Interviewer: The target is a VOC family protein, or possibly one domain of it: MGERTSYTPGTFCWVDLVSADQGAAKRFYTSLFGWDYEDLPLGERTFYSVAQVDAQPVAAIVPLPDPSVPPHWNCYVSVEDANAAAARAHELGATVVLPAGDVGDSGRLAVIQDPQGALLSVWQPGEHFGAALVNGPGLLSWNDLLSPDVEASAAFYRELFAWTIEEIPEAQGQYWSIANDGNLNGGLMPMPPGGHPAWNLYFGVEDAEAAITRAAELGAETLMGPTPVPSGRFAVLRDPENAVFSVVDGQFDP

The starting nanobody, numbered sequentially along its chain: QVQLQESGGGLVQPGGSLRLSCAASGFTSSRYIMRWYRQAPGEEREFVAFILGGGPIFNYADSVKGRFTISRDNGKNTLYLQMNSLKPEDTAVYFCVASVTSTKQSWGQGTQVTVSS

Co-folded model of the target and the binder:
Amino acid sequence: MGERTSYTPGTFCWVDLVSADQGAAKRFYTSLFGWDYEDLPLGERTFYSVAQVDAQPVAAIVPLPDPSVPPHWNCYVSVEDANAAAARAHELGATVVLPAGDVGDSGRLAVIQDPQGALLSVWQPGEHFGAALVNGPGLLSWNDLLSPDVEASAAFYRELFAWTIEEIPEAQGQYWSIANDGNLNGGLMPMPPGGHPAWNLYFGVEDAEAAITRAAELGAETLMGPTPVPSGRFAVLRDPENAVFSVVDGQFDP
Amino acid sequence: QVQLQESGGGLVQPGGSLRLSCAASGFTSSRYIMRWYRQAPGEEREFVAFILGGGPIFNYADSVKGRFTISRDNGKNTLYLQMNSLKPEDTAVYFCVASVTSTKQSWGQGTQVTVSS
């Protein structure tokens, strides 16, 4: 389990779920991850529900902005200047879905859709720098891009964030590493047939098989796994609202 | 300053087992691509296995699949290679390698494994 007090620009820093039934989503993820919540007002009767472990922020759950948007998890990358990042992304062929704007005193947010179709949020920290705990049970542990055109996605993100993106030769065309400022920051892989371009996130759990069983009792669906890996096991799930997330158990990074 | 120290090599009979360790210092090994390579006398270095921190990404060379298992202990900042069903062809110096990018690799000194009847 790793503590964080800041994020180097270009590093994944936060995740949140947009949900059609925020109360049900909060109950579901509490059952899987043991989250507590602090509700921050967004409007008269709407809240940004900050998930907490040991009273520290780790993720959030928020109502859908529009009923036509399917529930999904969003990944956030820390940036020095959200306006500049969004403008640069647009120059590189992305669509700016949400122009850069203040989120109170917490920071500035923009949302882009990269040229291959994956949504990504860029975050300029103010009072909120991102997740205070990572890499453990109930905590964000990894991010992968599923791309229909790995080389085009790599070119875009190299220019946008100055990431180093390299095929791992021993993965034989199945995985590229992403490094930011000399540190691993995620991965990039070919999108499976019939899939969608997306940044996929992994949450840690104590036991992947127990998490799958509990999730199924609550109305979730297992899409893949549990699959053994050297560090533990992982699985891909859909929550009851069909938002996709992955879980991983075993050995966690700091 | 990345430092890697392999251990656990030795002489073993065919069909035997050994567990190699790679103690890392000066960095957090789980934030790196960690690899095992081996080199037999007069041969080029050969990939054995890798593990990438943070996700479920790993692979083995075909010659060792099903017999070797890469793992790590983050509490000890140590990478392992469990080698089972050893064959004379596995005789080599085994190296632990750490990298984030392909142009900056750090190599351990190696540990000798000898499989002989």
């Amino acid at each position: 389990m790793g503590e964080r007090t800041s994020y180097t620009p270009g590093t994944f820093c936060w995740v949140d779920l947009v949900s059609a039934d925020q109360g049900a989503a909060k109950r579901f993820y509490t059952s899987l991850f043991g989250w507590d919540y602090e509700d921050l007002p967004l409007g008269e009767r709407t809240f940004y529900s900050v998930a907490q472990v040991d009273a520290q922020p780790v993720a959030a759950i928020v109502p859908l902005p529009d009923p036509s948007v399917p529930p999904h998890w969003n990944c956030y990358v820390s940036v020095e200047d959200a306006n500049a990042a969004a403008a640069r992304a647009h120059e590189l062929g992305a669509t700016v879905v949400l122009p850069a704007g203040d989120v109170g005193d917490s920071g500035r947010l923009a949302v882009i859709q990269d040229p291959q179709g994956a949504l990504l949020s860029v975050w300029q920290p103010g009072e909120h720098f991102g997740a205070a705990l990572v890499n453990g049970p109930g905590l964000l542990s990894w991010n992968d891009l599923l791309s229909p055109d790995v080389e085009a996605s790599a070119a875009f993100y190299r220019e946008l964030f100055a990431w180093t993106i390299e095929e791992i030769p021993e993965a034989q065309g199945q995985y590229w590493s992403i490094a930011n400022d000399g540190n691993l920051n995620g991965g990039l892989m070919p999108m499976p047939p019939g899939g969608h371009p997306a940044w996929n996130l992994y949450f840690g759990v104590e036991d992947a098989e127990a998490a799958i069983t509990r999730a199924a009792e609550l109305g979730a669906e297992t899409l893949m796994g549990p699959t053994p890996v050297p560090s533990g096991r992982f699985a891909v799930l859909r929550d009851p609202e069909n938002a996709v997330f992955s879980v991983v158990d075993g050995q966690f990074d700091p | 300053q990345v430092q890697l120290q392999e251990s656990g090599g030795g002489l073993v009979q065919p069909g035997g087992s050994l567990r190699l360790s790679c103690a890392a210092s000066g960095f957090t090994s789980s934030r790196y691509i960690m690899r095992w390579y081996r080199q037999a006398p007069g041969e080029e270095r050969e990939f054995v296995a890798f593990i990438l921190g943070g996700g479920p990404i790993f692979n083995y060379a075909d010659s060792v699949k099903g017999r070797f298992t890469i793992s790590r202990d983050n509490g000890k900042n140590t990478l392992y290679l469990q080698m089972n069903s050893l064959k004379p062809e596995d005789t080599a110096v085994y190296f632990c390698v750490a990298s984030v990018t392909s142009t900056k690799q750090s190599w351990g000194q190696g540990t000798q494994v000898t499989v002989s009847s």

Designer: Every structure and outcome here comes from prediction, and none from measurement.

Interviewer: What happens with L52F, G53K and I57L together in the nanobody's CDR2?

Designer: The variant underperforms in silico, so the starting design remains the parent. In that parent, Leu52 rests against the target's Ile168, Tyr175 and Leu184, Ile57 also meets Tyr175, and Gly53 grazes Trp142, Leu184 and Asp253. The variant has no reliable modelled pose. Added bulk may crowd the loop, but no single mutation can be blamed.

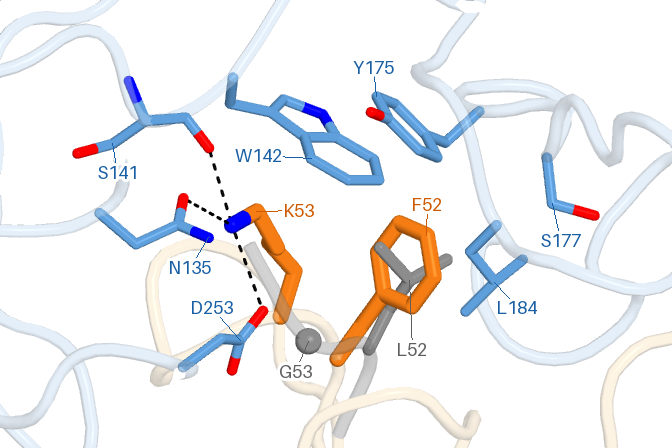
L52F and G53K near the target's Trp142, Tyr175, Leu184 and Asp253, with old side chains gray, new ones orange and target residues blue. The close-ups each come from a single predicted structure, whose polar contacts are dashed; a bond that most other predictions lack is treated as absent in the text.

Interviewer: How about F58Y, also in CDR2?

Designer: It is predicted to be harmless but no better, and the parent stays. Tyrosine lies against the target's Val229 and Pro230 just as phenylalanine does. The ring seems to do the work, with the hydroxyl adding no evident contact.

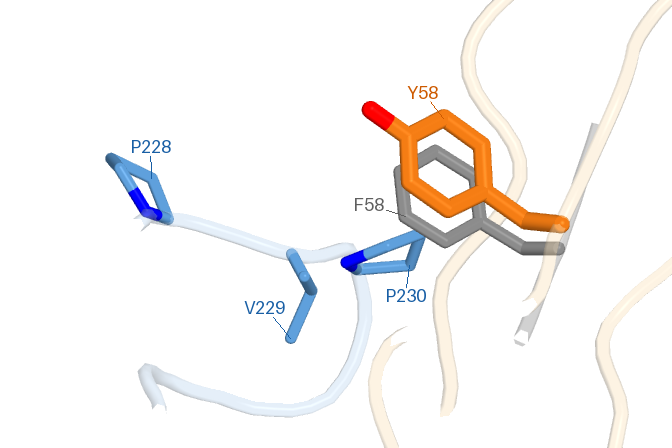
F58Y beside the target's Pro228, Val229 and Pro230.

Interviewer: And R31P in CDR1, with L52M and G54A in CDR2?

Designer: That set is computed to be strongly unfavorable and is dropped. The parent's Arg31, though near the target's like-charged Arg4, hydrogen-bonds to the backbone of Pro254, and Gly54 bonds through its own backbone to Asp253. Proline cannot supply arginine's bond, and methionine changes the shape of the hydrophobic contact at 52. With no dependable pose, though, the cause stays open.

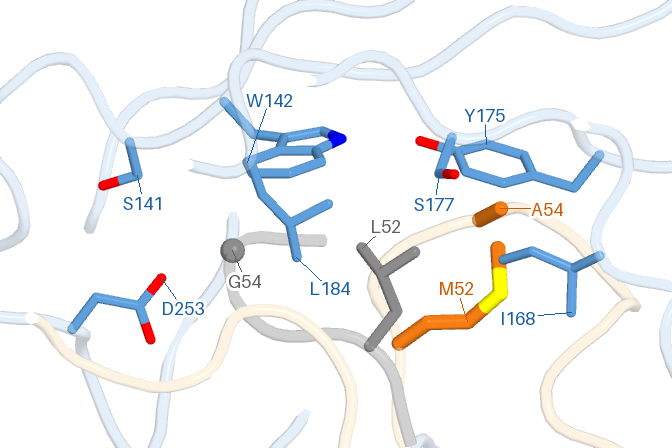
L52M and G54A, overlaid on the parent's pose, near the target's Trp142, Ile168, Tyr175 and Asp253.

Interviewer: What does L52S do alone?

Designer: It is predicted to diminish binding, so leucine stays. The variant cannot be placed on the target with confidence. Small, polar serine probably fails to cover the nonpolar surface of the target's Ile168, Tyr175 and Leu184 as leucine does.

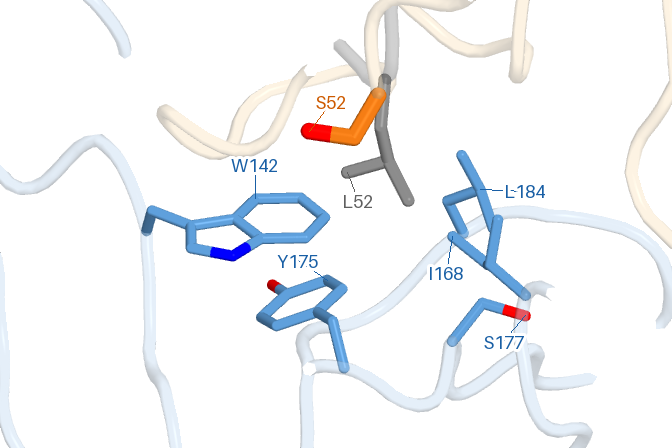
L52S near the target's Ile168, Tyr175 and Leu184.

Interviewer: How does G55A fare in the same loop?

Designer: It outperforms the parent in silico and takes its place. Glycine only brushes the target's Trp142 and Ser231, whereas alanine settles against Trp142. A methyl group gives that indole ring a small nonpolar partner, and it may also make the loop less floppy.

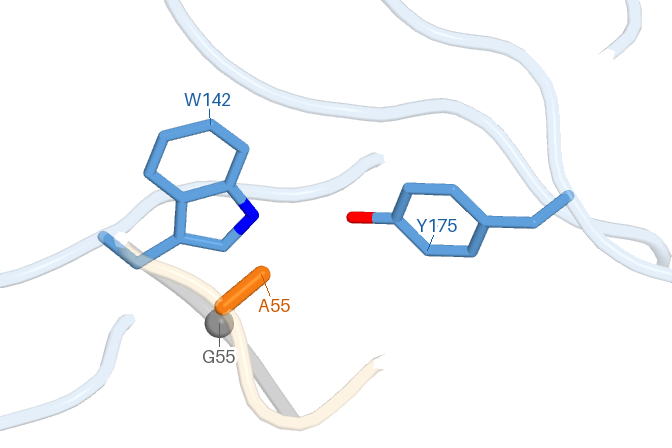
G55A beside the target's Trp142 and Tyr175.

Interviewer: What about I57L by itself?

Designer: This variant is inferior by the score and is not kept. Either side chain touches the target's Tyr175. Elsewhere, the binder's Leu52 loses its contact with the target's Leu184, while framework Asn74 gains one with the target's Gln251. Leucine branches farther from the backbone than isoleucine, which may nudge the loop out of its fit.

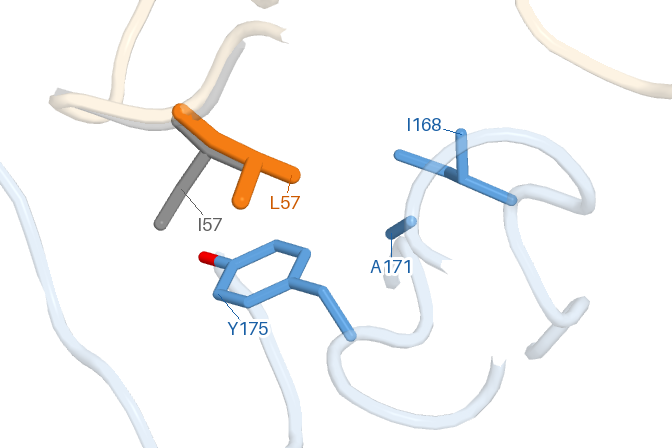
I57L near the target's Ile168, Ala171 and Tyr175.

Interviewer: And I57V?

Designer: Valine is predicted to be helpful, and this variant becomes the parent. The contact with the target's Tyr175 persists, so the contacts alone don't explain the gain. Valine keeps isoleucine's branch next to the backbone with one carbon fewer. That suggests a preference for a compact, beta-branched residue, which would fit the leucine result too.

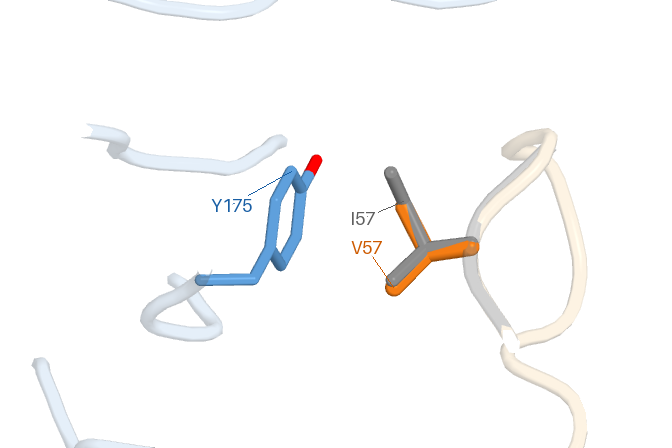
I57V beside the target's Tyr175.

Interviewer: What comes of S102K in CDR3?

Designer: It is predicted to boost binding and is carried forward. Serine hydrogen-bonds to the target's Glu166 through both backbone and side chain. Lysine keeps the backbone bond and lies along the glutamate, where positive charge should be welcome, although no salt bridge appears.

CDR1 shifts as well. The binder's Arg31 leaves the target's Arg4, bonds to Asn135 and the Ser141 backbone, and leans on Trp142. Meanwhile the binder's Thr28 loses its contact with the target's Pro254, and Ser30 its bond to Asp253. Some of the benefit may therefore be indirect.

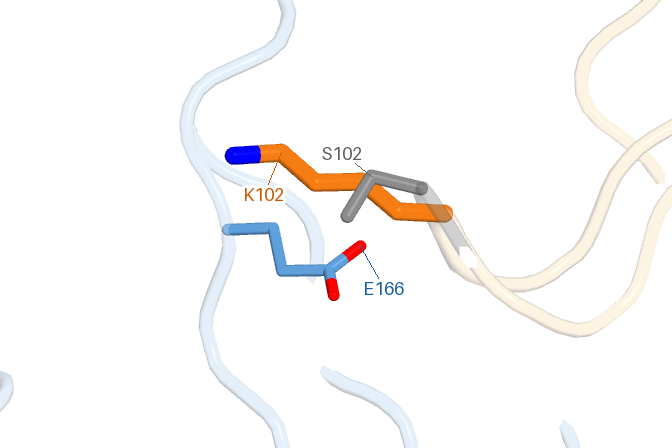
S102K beside the target's Glu166.

Interviewer: What of S30R in CDR1, combined with F50L and F58L in CDR2?

Designer: The combination underperforms badly in silico, leaving the parent in place. Where Ser30 hardly reaches the target, arginine bonds to the backbone of the target's Asn183 but presses against the positive Arg4. Phe50 spans the target's Ile168, Glu170 and Ala171, while leucine reaches only Glu170. Leu58 lets go of Val229 and Pro230, and the binder's Asn59 loses its bond to the Glu170 backbone. Repulsion and lost aromatic surface are both plausible causes, but this variant cannot separate them.

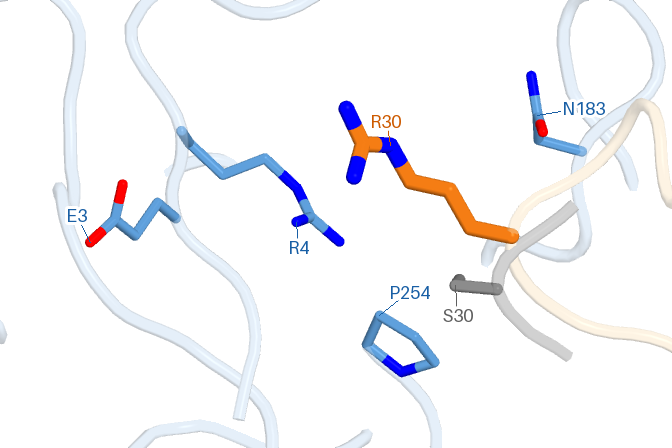
S30R near the target's Glu3, Arg4, Asn183 and Pro254.

Interviewer: How does G54R turn out?

Designer: It is computed to be unfavorable, so it is set aside. Glycine here only skims the target's Trp142 and Asp253. Arginine lies against both, forms a salt bridge with Asp253 and bonds to the Leu184 backbone, but it also approaches the target's Arg4. The binder's Arg31 gives up Asn135, Ser141 and Trp142 and moves back toward Arg4. The two binder arginines may compete for space, so attractive new contacts can cost more than they bring.

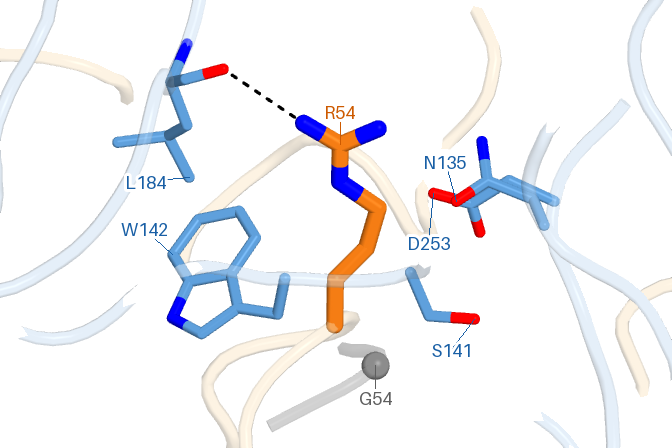
G54R among the target's Asn135, Ser141, Trp142, Leu184 and Asp253.

Interviewer: And P56L, further along CDR2?

Designer: That mutation is predicted to be very harmful, and proline stays. Pro56 sits against the target's Tyr202 and Phe234. Leucine keeps those and adds Val229 and Val248, yet the binder's Arg31 again loses its partners around Trp142. Proline's ring restrains the backbone, and I suspect that the resulting loop shape matters more than extra hydrophobic contact.

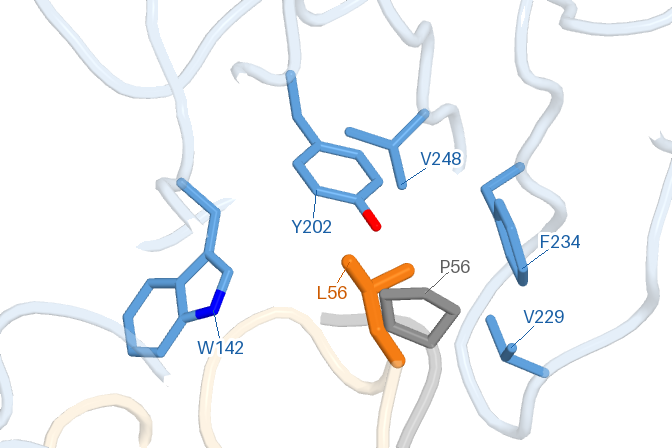
P56L among the target's Tyr202, Val229, Phe234 and Val248.

Interviewer: What happens with I33Y in CDR1, plus I51L and A55N in CDR2?

Designer: The variant is far inferior by the score and is discarded. In the parent, Ile33 meets the target's Ile168, Ile51 meets Pro230 and Ser231, and Ala55 meets Trp142. The mutations make these nonpolar side chains larger, differently branched or more polar. Any might disturb the fit, but no trustworthy pose emerges to show which.

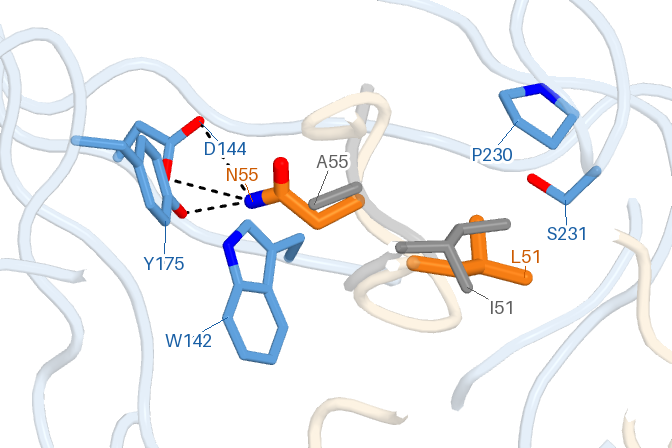
A55N and I51L near the target's Trp142, Tyr175, Pro230 and Ser231.

Interviewer: What about G53N and G54P in CDR2, with Q105T in CDR3?

Designer: Together they outperform the parent in silico, and all three are carried forward. Both glycines make only glancing contact. Asn53 now hydrogen-bonds to the backbone of the target's Gln251, and Pro54 nestles against Ser141, Trp142 and Val248. Framework Asn74 also comes to rest on the target's Phe252. Proline may fill space and stiffen the loop without the length or charge of arginine. Position 105 has no stable target contact before or after, which points toward CDR2, but none of these mutations is isolated.

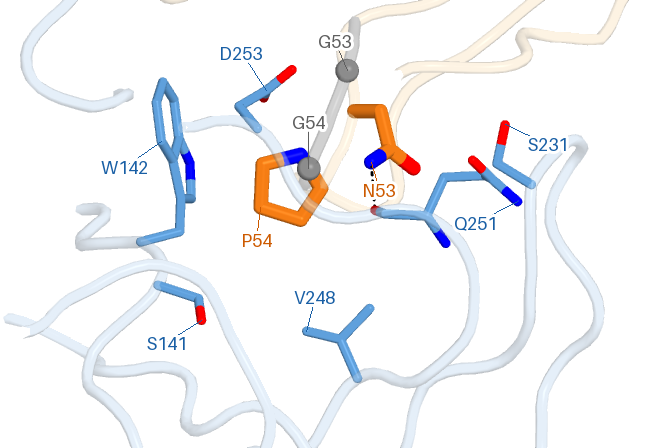
G54P and G53N near the target's Ser141, Trp142, Val248 and Gln251.

Interviewer: How does T103E do in CDR3?

Designer: It is computed to be about neutral, so the parent is unchanged. Neither threonine nor glutamate holds a lasting contact with the target, which is probably why the added charge matters so little.

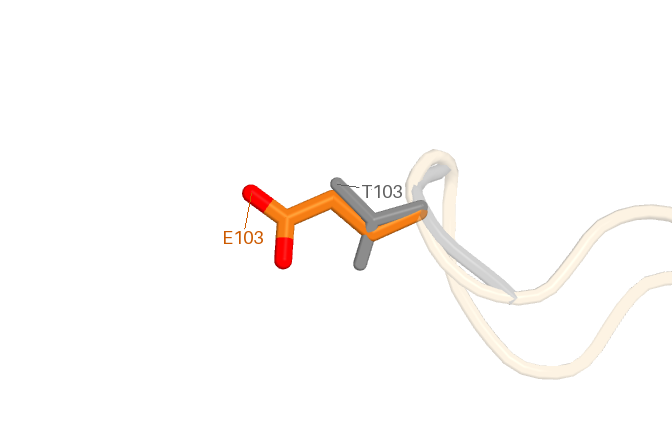
T103E, with no target residue close enough to be drawn.

Interviewer: And F58L on its own?

Designer: It is predicted to diminish binding sharply, and phenylalanine stays. Leucine loses the contact with the target's Val229 and Pro230. Nearby, the binder's Pro54 slips off Ser141 and Asn74 off Phe252, while Asn53 gains a contact with Ser231 and Pro56 one with Tyr175. Since tyrosine is tolerated, this site seems to need a broad aromatic ring. The mutation may also account for much of the loss when it accompanies S30R and F50L.

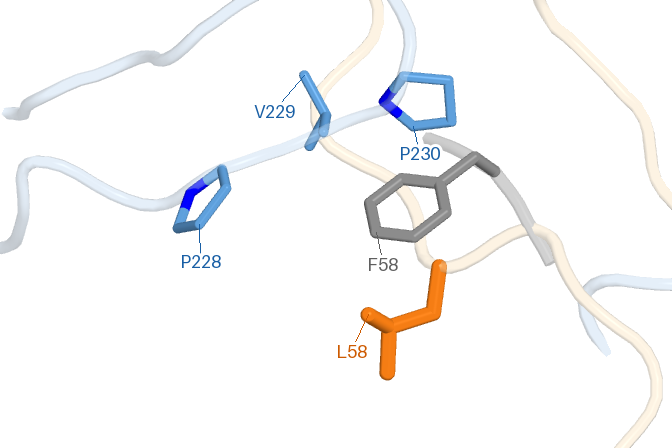
F58L beside the target's Pro228, Val229 and Pro230.

Interviewer: Which design is best overall?

Designer: The one carrying G53N, G54P, G55A, I57V, S102K and Q105T. It is far superior to the start by the score, and its interface is modelled with confidence.

Its sequence is: QVQLQESGGGLVQPGGSLRLSCAASGFTSSRYIMRWYRQAPGEEREFVAFILNPAPVFNYADSVKGRFTISRDNGKNTLYLQMNSLKPEDTAVYFCVASVTKTKTSWGQGTQVTVSS

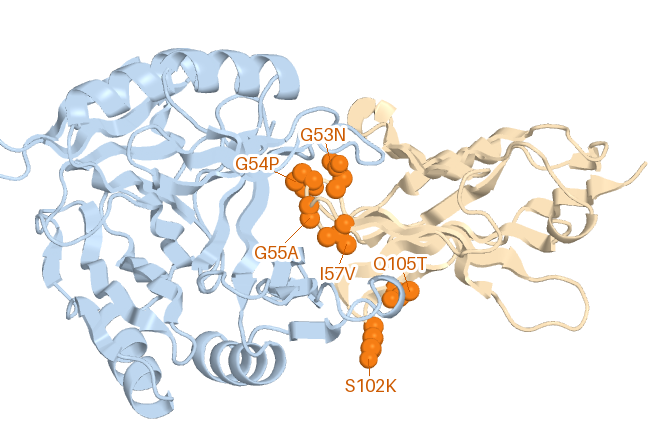
The whole final complex, with the target pale blue, the binder pale orange and side chains that differ from the start as orange spheres.

Interviewer: What does this target want from a binder?

Designer: The predictions favor a compact, probably stiff CDR2. That means leucine at 52, proline at 54 and alanine at 55 around the target's Trp142, and proline at 56 against Tyr202 and Phe234. They also favor valine at 57 on Tyr175 and an aromatic ring at 58 on Val229 and Pro230. Asn53 adds a hydrogen bond, though it and Pro54 are supported only as part of a combination.

Around that core, the binder's Arg31 bonds to the target's Asn135 and Ser141 and, like Arg72, pairs with Asp253. Lysine is favored at 102, beside the target's Glu166. The binder's Arg35, Tyr37, Phe47, Phe50 and Asn59 surround the target's Glu170, and Ile33 covers Ile168, although none of those positions is varied alone.

The predictions argue against serine at 52, leucine at 56, 57 or 58, and extra arginines near the target's Arg4. Added contacts appear to help only when the surrounding fit survives.